# Mutating a nanobody against a HutD family protein

The target, a HutD family protein from Inhella (possibly one domain of it): MNIVLADRIAPTPWRNGGGQTRELWVGPNVADWRVRLSLADIAQDGPFSAFPGVQRHFAVVEGAGVMLTLAGREHAVTAGGDPIAFDGALAPGCRLIDGPTRDLNLMLQGGARGTLALAAAERPWQGPHAWRACFVSDPAVLLLPHGEALPLAARCLVTDLPAGPLRLMPSGPGPSFWVGVDGL

The starting nanobody: QVQLVESGGGLVQAGGSLRLSCAASGSYFSNSLMGWYRQAPGKERELVAAIFSRRATYYADSVKGRFTISRDNAKNTVYLQMNSLKPEDTAVYYCNFAQMSETDDTVGWLKYWGKGTPVTVSS

Predicted structure:
């Protein structure tokens, strides 16, 4: 297991000034990536970039949320709601519902397949994926398979989680997520 | 850097009660997880209860409703109130303290264990 503290990552501003991104994890390597996990701050309305050949999962961690326009249809994505999955080639339009958001992005390509799932407090998660991670907004307790409990700091990603059932017990109302990936 | 001193174990009749204490020294108490594990002879160590905050507590199913974990931050002490004790609760009980190391480029967990306090529940 490895820990990534989002607050220790310097954000990269977007060229248009509309937001910034922190790259949390890339695998198997930067040059030949199949999985990218990032935390973005969206400060202005505007479309997402297109990523042909990439499957995207998007969730709101903080803020009032966004309205995404995908193939002419609007989808609300809010903090505490389920992530949305879409073909990266679609390049959705994005409108802020009320002020800036912080958002979690999972991008998959090159045969990698996976999911981003909202964590339900204290409910076991048994994603059967070969590579598993979790992201927490607030400090939390991570319950590992076979009964070890570990504390997590706020805005923390834990990667390479052991096989078996996992549970989170957050100390606050911010959302947490499970990540599962096959084909790395 | 953290030392844990356990107390309160012993011999008790089935249906009785014990209160375990674990005092931590040499650390900050905030953003830490304290808990109790137990190990019976010939069995694997298991998590019994853990507390991060009032909202973030855990109990094993086998002890839920009988055991209560609590924490006194001013004294850096965690307690386990064990009621309605059963022979199956017989084990060595270990205090655990864990926190994230956030001090440099290498991030991990710092974990500390007490020496254990034996609990025997007779029929």

Residues are numbered sequentially along each chain, not by an antibody scheme. The site combines a largely hydrophobic stretch of the target, from P139 to A153, with nearby M169 and S171 and the N-terminal residues M1, I3, L5 and R8. The nanobody's CDR1, CDR2 and framework cover the hydrophobic stretch, while CDR3 bridges it and the N-terminus. Nothing here is measured: the structures are predicted, and every effect on binding comes from scoring those modelled interfaces.

## 1. L33F

Problem: What happens when L33, in the nanobody's CDR1, becomes phenylalanine?

Solution: Predicted affinity falls sharply. The leucine sits against target V141, A149, L150 and P151. The ring keeps the first two but trades the others for L143 and M169, and the pose shifts. Binder Y37 loses its hydrogen bond to the backbone of target A149, while binder F52 and A98 leave P151. The ring is probably too bulky for this spot, so the starting design stays.

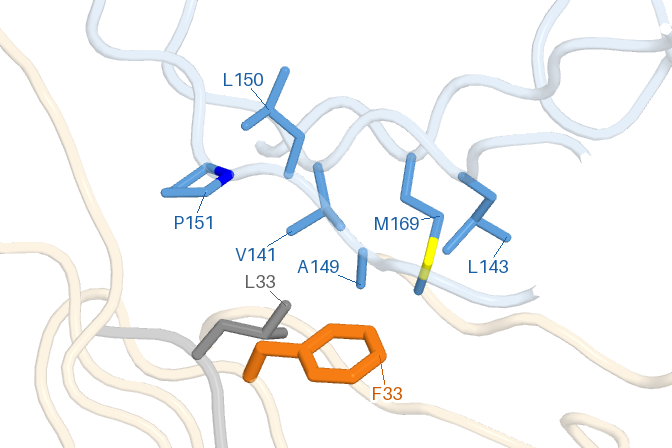
L33F, with the old side chain gray, the new one orange, and target V141, L143, A149, L150, P151 and M169 blue. Dashes in these pictures mark polar contacts in a single prediction; the text follows the consensus of the predictions, so the two can differ.

## 2. V107A

Problem: How does the design fare with a smaller side chain at CDR3 position 107?

Solution: Predicted affinity holds steady. Alanine reaches target I3 and L5 just as valine does, which suggests that a methyl group is enough here. The mutation is not kept.

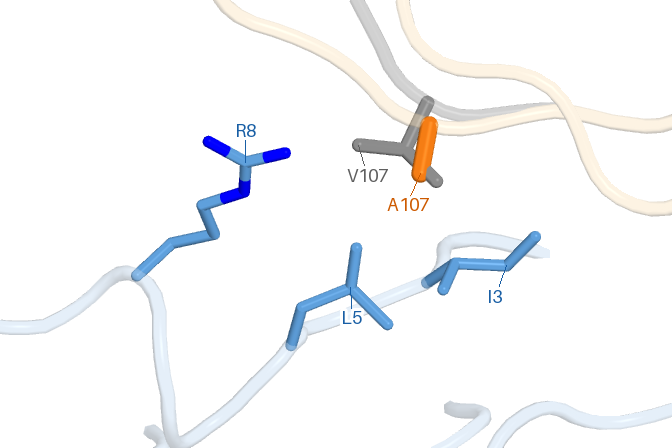
V107A beside target I3, L5 and R8.

## 3. A98S

Problem: What does adding a hydroxyl to A98 in CDR3 do?

Solution: There is no clear predicted gain or loss. Serine is small enough to rest on target P151 as alanine does. Elsewhere, binder E102 picks up target L5, W109 loses M1 and V158, and K111 loses L150. Alanine stays.

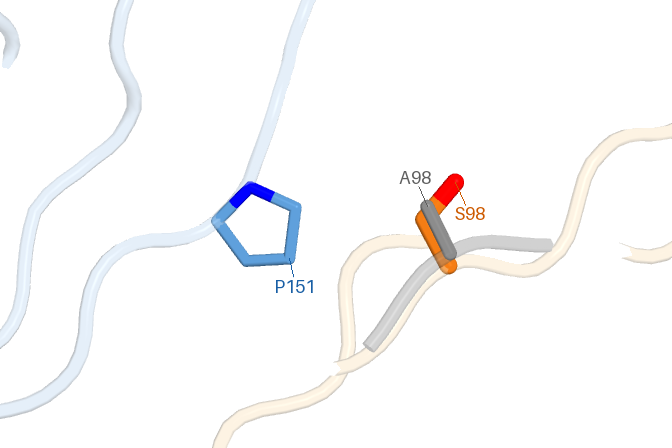
A98S beside target P151.

## 4. V107F

Problem: How does an aromatic ring at CDR3 position 107 compare with valine?

Solution: The two are level by the score. Phenylalanine covers the same target residues, I3 and L5, and binder K111 slips off target L150. With alanine also tolerated, this position seems indifferent to the size of a hydrophobic side chain. Valine stays.

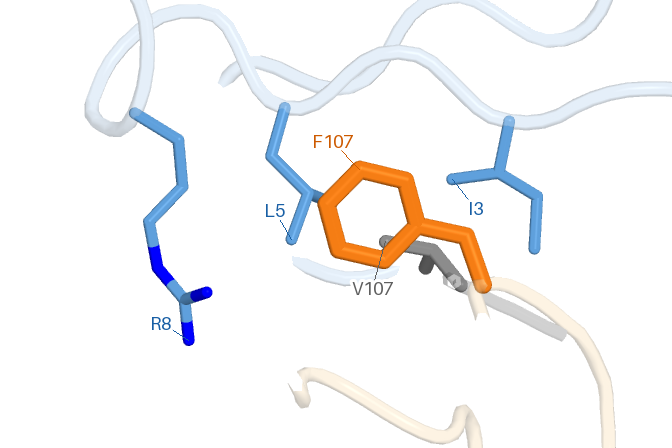
V107F beside target I3, L5 and R8.

## 5. L33G/Y58D/G108D

Problem: What follows from a glycine in CDR1 together with aspartates in CDR2 and CDR3?

Solution: The predicted loss is large, and the model cannot place the nanobody reliably, so the new contacts are unknown. Glycine removes the leucine that covers target V141 and A149 to P151. One aspartate replaces a ring lying on target L143 and M169, and the other brings charge near I3. Each could plausibly harm a hydrophobic interface, but their effects cannot be separated. All three are dropped.

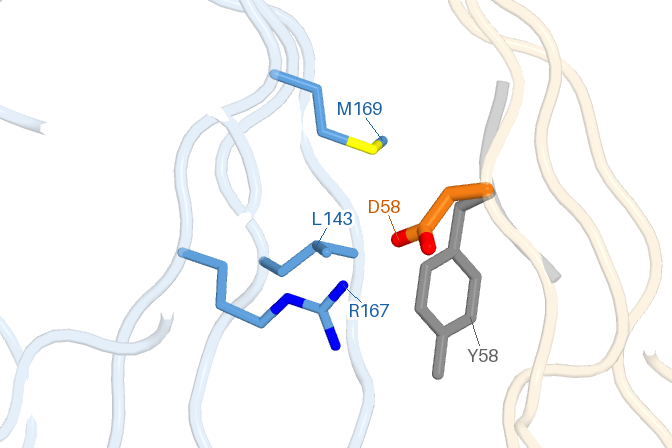
Y58D overlaid on the earlier design's pose, with target L143, R167 and M169.

## 6. M100I

Problem: What is the effect of exchanging methionine for isoleucine at CDR3 position 100?

Solution: Predicted affinity rises. Isoleucine keeps target I3, L152 and A153, and touches P151 instead of C156. Binder E102 gains target L5 and a salt bridge with R8, and V107 also reaches R8, although W109 loses L152. A branched, less flexible side chain may seat the loop better between the two parts of the site. This becomes the best design so far.

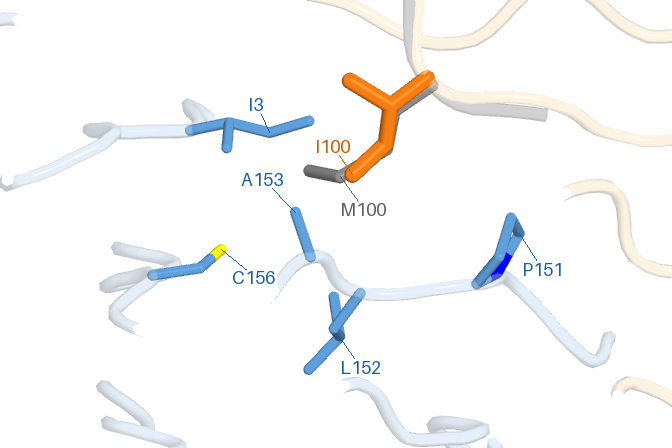
M100I among target I3, P151, L152, A153 and C156.

## 7. F52L/T57I/E102V

Problem: With I100 in place, what do two aliphatic substitutions in CDR2 and one in CDR3 do?

Solution: The result is superior by the score. L52 keeps target P139 and V141 and adds A140, giving up the ring's contacts with P151 and S171. Position 57 only grazes target M169, before and after. V102 leans on target R8, without the glutamate's salt bridge or its contact with L5.

Binder L47 gains target A149, but I100 leaves P151, and the backbones of T103 and D104 lose hydrogen bonds to R8. The contacts do not readily explain the gain, and no single mutation can claim it. All three join M100I in the best design so far.

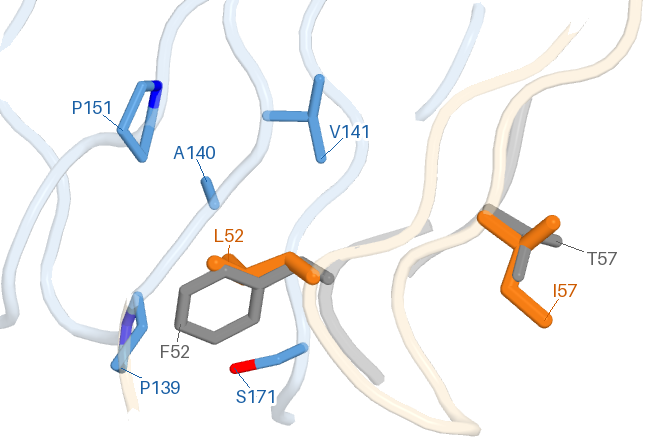
F52L/T57I with target P139, A140, V141, P151 and S171.

## 8. V102D

Problem: What happens when CDR3 position 102 becomes acidic again?

Solution: Predicted affinity barely moves. Where valine simply touches target R8, aspartate forms a salt bridge with it and reaches L5. The backbone hydrogen bonds from binder T103 and D104 to R8 also return. These polar contacts may only repay the cost of removing water from the charges. V102 stays.

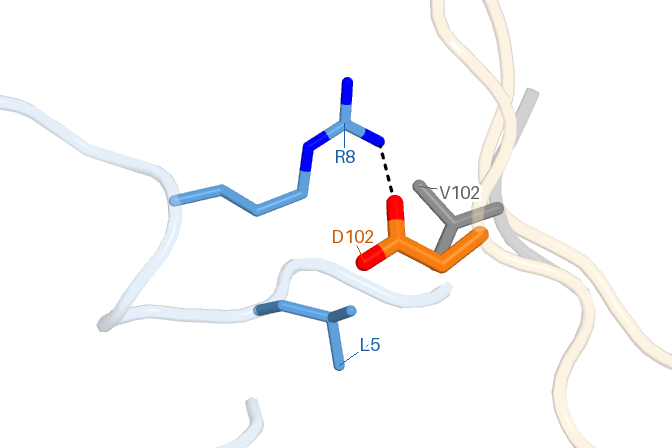
V102D beside target L5 and R8.

## 9. A98N/Q99R/K111S

Problem: How does the design respond to three polar replacements near the two ends of CDR3?

Solution: By the score, it ties with the best design so far. N98 still rests on target P151, and R99, like the glutamine, scarcely reaches it. S111 loses the lysine's salt bridge with target E148 and its contact with L150, while binder L47 leaves A149. Either these contacts matter little or the mutations offset one another. None is kept.

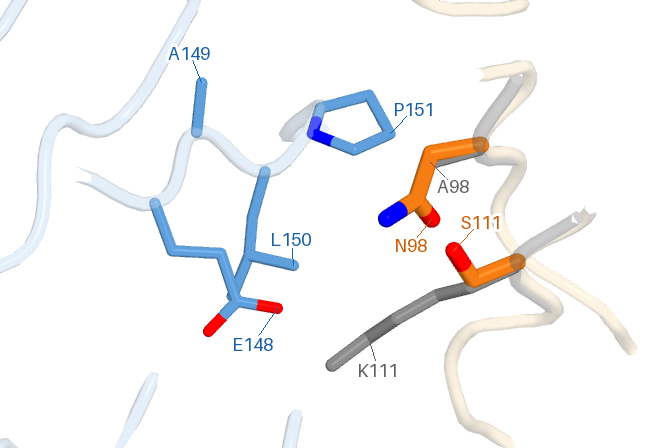
A98N/K111S with target E148, A149, L150 and P151.

## 10. K111S

Problem: What does the serine at CDR3 position 111 do alone?

Solution: Predicted affinity is essentially unchanged. The short side chain again lets go of target E148 and L150. Binder L47 loses target A149, and W109 gains N2. With the mutation isolated, the E148 salt bridge appears dispensable, perhaps because water serves these charges about as well. K111 stays.

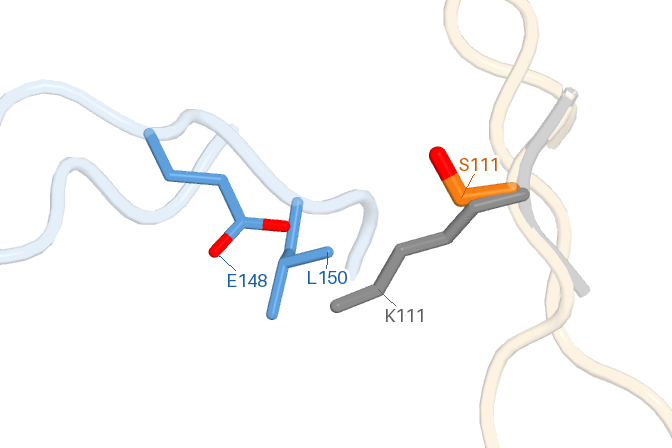
K111S beside target E148 and L150.

## 11. L52N

Problem: How does a polar side chain of similar size compare with L52 in CDR2?

Solution: Neither is superior by the score. Asparagine retains only target V141, losing P139 and A140. Binder R54 takes over P139 and replaces R55 on S171, and the D104 backbone bonds to target R8 again. Neighboring residues may be compensating for the leucine, which is retained.

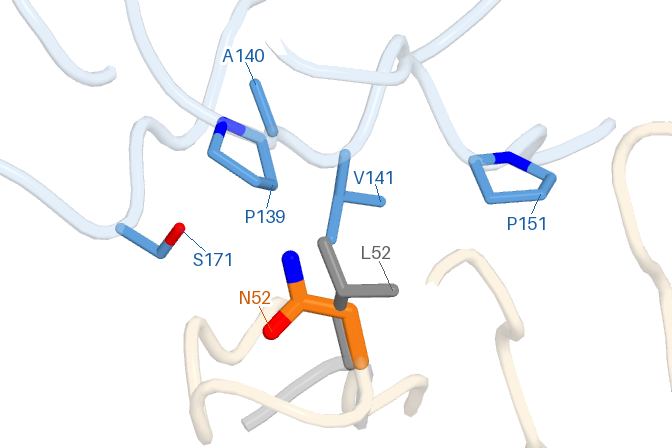
L52N with target P139, A140, V141, P151 and S171.

## 12. I100R/V107R/G108S

Problem: What comes of placing two arginines and a serine in CDR3?

Solution: A large predicted loss follows. R100 keeps target I3 and adds L5, but abandons L152 and A153 and brings its positive charge close to target R8. R107 only brushes M1, N2 and I3, where valine lies firmly on I3 and L5. Position 108 remains marginal, and binder V102 loses R8. Repulsion and poorer hydrophobic packing are likely causes, though no mutation is isolated. All are dropped.

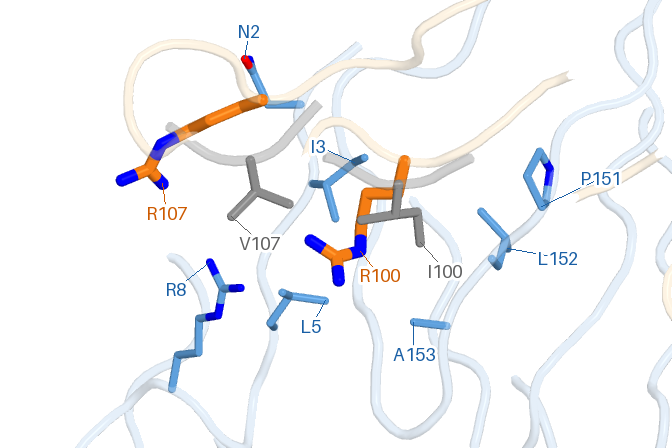
I100R/V107R with target N2, I3, L5, R8, P151, L152 and A153.

## 13. L33A

Problem: What happens when L33 in CDR1 is trimmed to alanine?

Solution: Predicted affinity stays about the same. Alanine keeps only target P151, giving up V141, A149 and L150. Binder L52 moves off V141, but both it and I100 gain P151, and L47 reaches G147. Set beside L33F, this suggests that the interface adjusts to a gap here more easily than to extra bulk. Leucine stays.

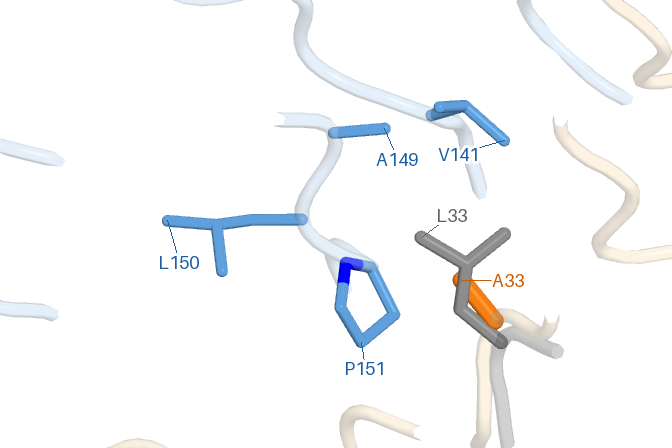
L33A with target V141, A149, L150 and P151.

## 14. A98I

Problem: What is the effect of a larger hydrophobic residue at CDR3 position 98?

Solution: The score shows no real difference. Isoleucine adds target L150 to alanine's contact with P151, and binder I100 gains P151 too. Meanwhile, binder K111 loses L150 and L47 loses A149, so packing seems to be redistributed more than increased. Alanine stays.

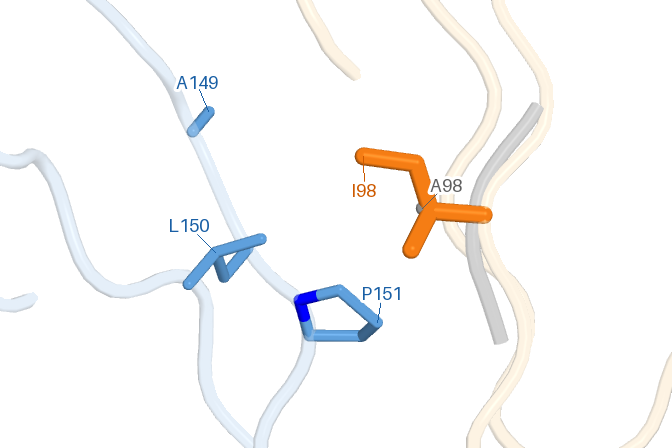
A98I beside target A149, L150 and P151.

## 15. V107I

Problem: What does one extra carbon do at CDR3 position 107?

Solution: It brings neither a predicted gain nor a loss. Isoleucine lies on target I3 and L5 like valine, and binder L47 picks up G147. This patch apparently accepts hydrophobic side chains of many sizes. V107 is retained.

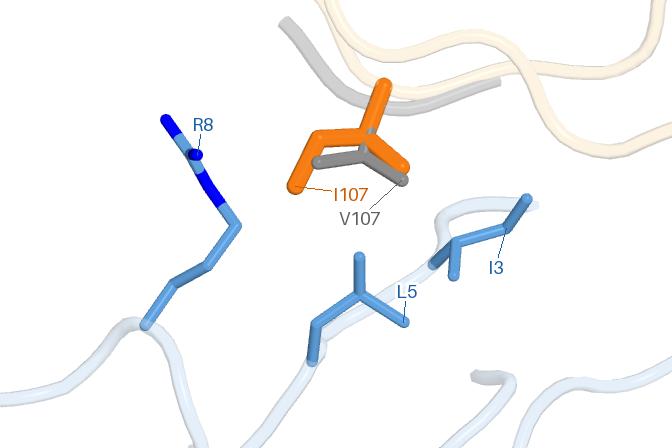
V107I beside target I3, L5 and R8.

## 16. L33W/Y58F/G108I

Problem: How does the design fare with a hydrophobic substitution in each of the three CDRs?

Solution: It is far inferior by the score. W33 keeps target A149 and P151 but loses V141 and L150, and binder L47 leaves A149. F58 touches target L143 as tyrosine does, and I108, like glycine, hardly meets I3. Given the L33F result, crowding at 33 is the leading suspect, although the other two mutations may contribute. None is kept.

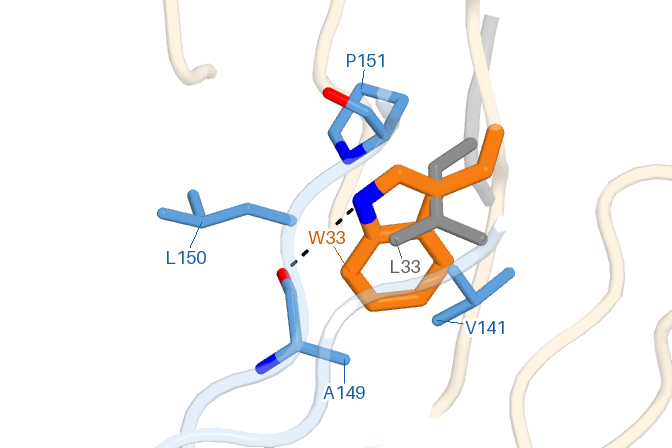
W33 in place of L33, with target V141, A149, L150 and P151.

## 17. R55W/A56W/V102W

Problem: What do two tryptophans in CDR2 and one in CDR3 do?

Solution: Predicted affinity falls. W55 loses the arginine's contact with target S171. W56 extends from S171 to V141 and M169, hydrogen bonding to the M169 backbone, while W102 touches R8 as valine does. Binder I100 gains target P151 and W109 gains L152, but L52 loses P139 and A140, and L47 loses A149. The rings may displace existing packing, though the cause cannot be pinned on any one. All three are dropped.

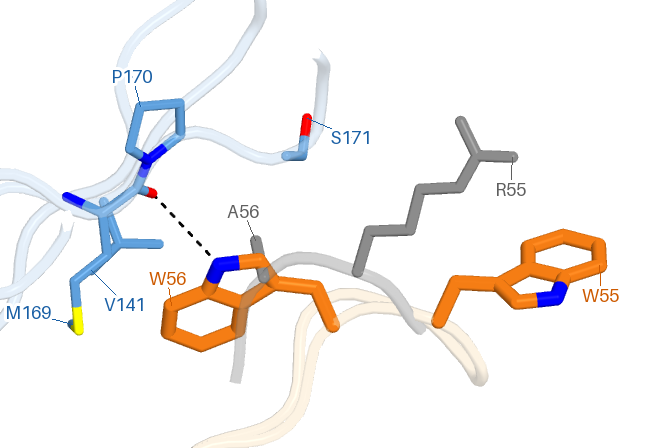
R55W/A56W with target V141, M169, P170 and S171.

## The best design overall

Design 7 is the best overall, carrying F52L/T57I/M100I/E102V. It is superior to the start by the score, and its interface is predicted with confidence.

Its sequence is: QVQLVESGGGLVQAGGSLRLSCAASGSYFSNSLMGWYRQAPGKERELVAAILSRRAIYYADSVKGRFTISRDNAKNTVYLQMNSLKPEDTAVYYCNFAQISVTDDTVGWLKYWGKGTPVTVSS

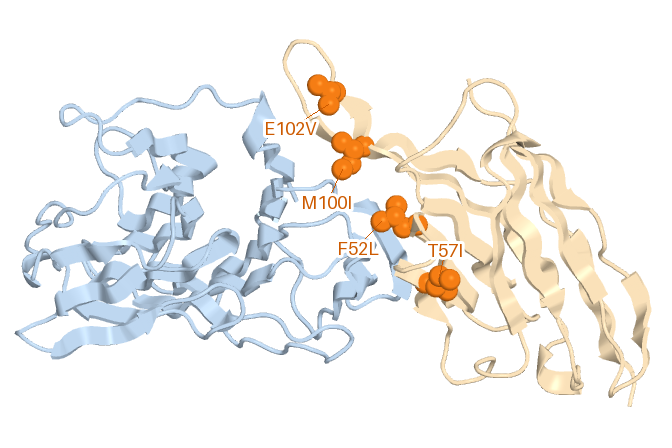
The final complex, with the target pale blue, the nanobody pale orange, and side chains that differ from the start as orange spheres.

## What this target wants

The predictions favor well-fitted hydrophobic packing on the target's A149 to A153 stretch and on I3. Isoleucine at binder position 100 spans both and gives the only predicted gain traced to one mutation. Binder W109 also spans them and hydrogen bonds to the P151 backbone, while Y37 bonds to that of A149. Neither is varied, so their importance is inferred from contacts alone.

At binder position 33, the predictions favor leucine or alanine. L52, I57 and V102 are supported as a set, and an aromatic residue at 58 covers target L143, though it is never tested alone. Position 107 accepts hydrophobic residues from alanine to phenylalanine, and 98 accepts small or medium side chains. Salt bridges to target R8 and E148 bring no clear predicted benefit.

The clearest thing to avoid is an aromatic ring at 33. Evidence from combined mutations also argues against arginines facing the target's I3, L5 and R8, against stripping 33 and 58 of their hydrophobic side chains while adding charge at 108, and against loading 55, 56 and 102 with tryptophan.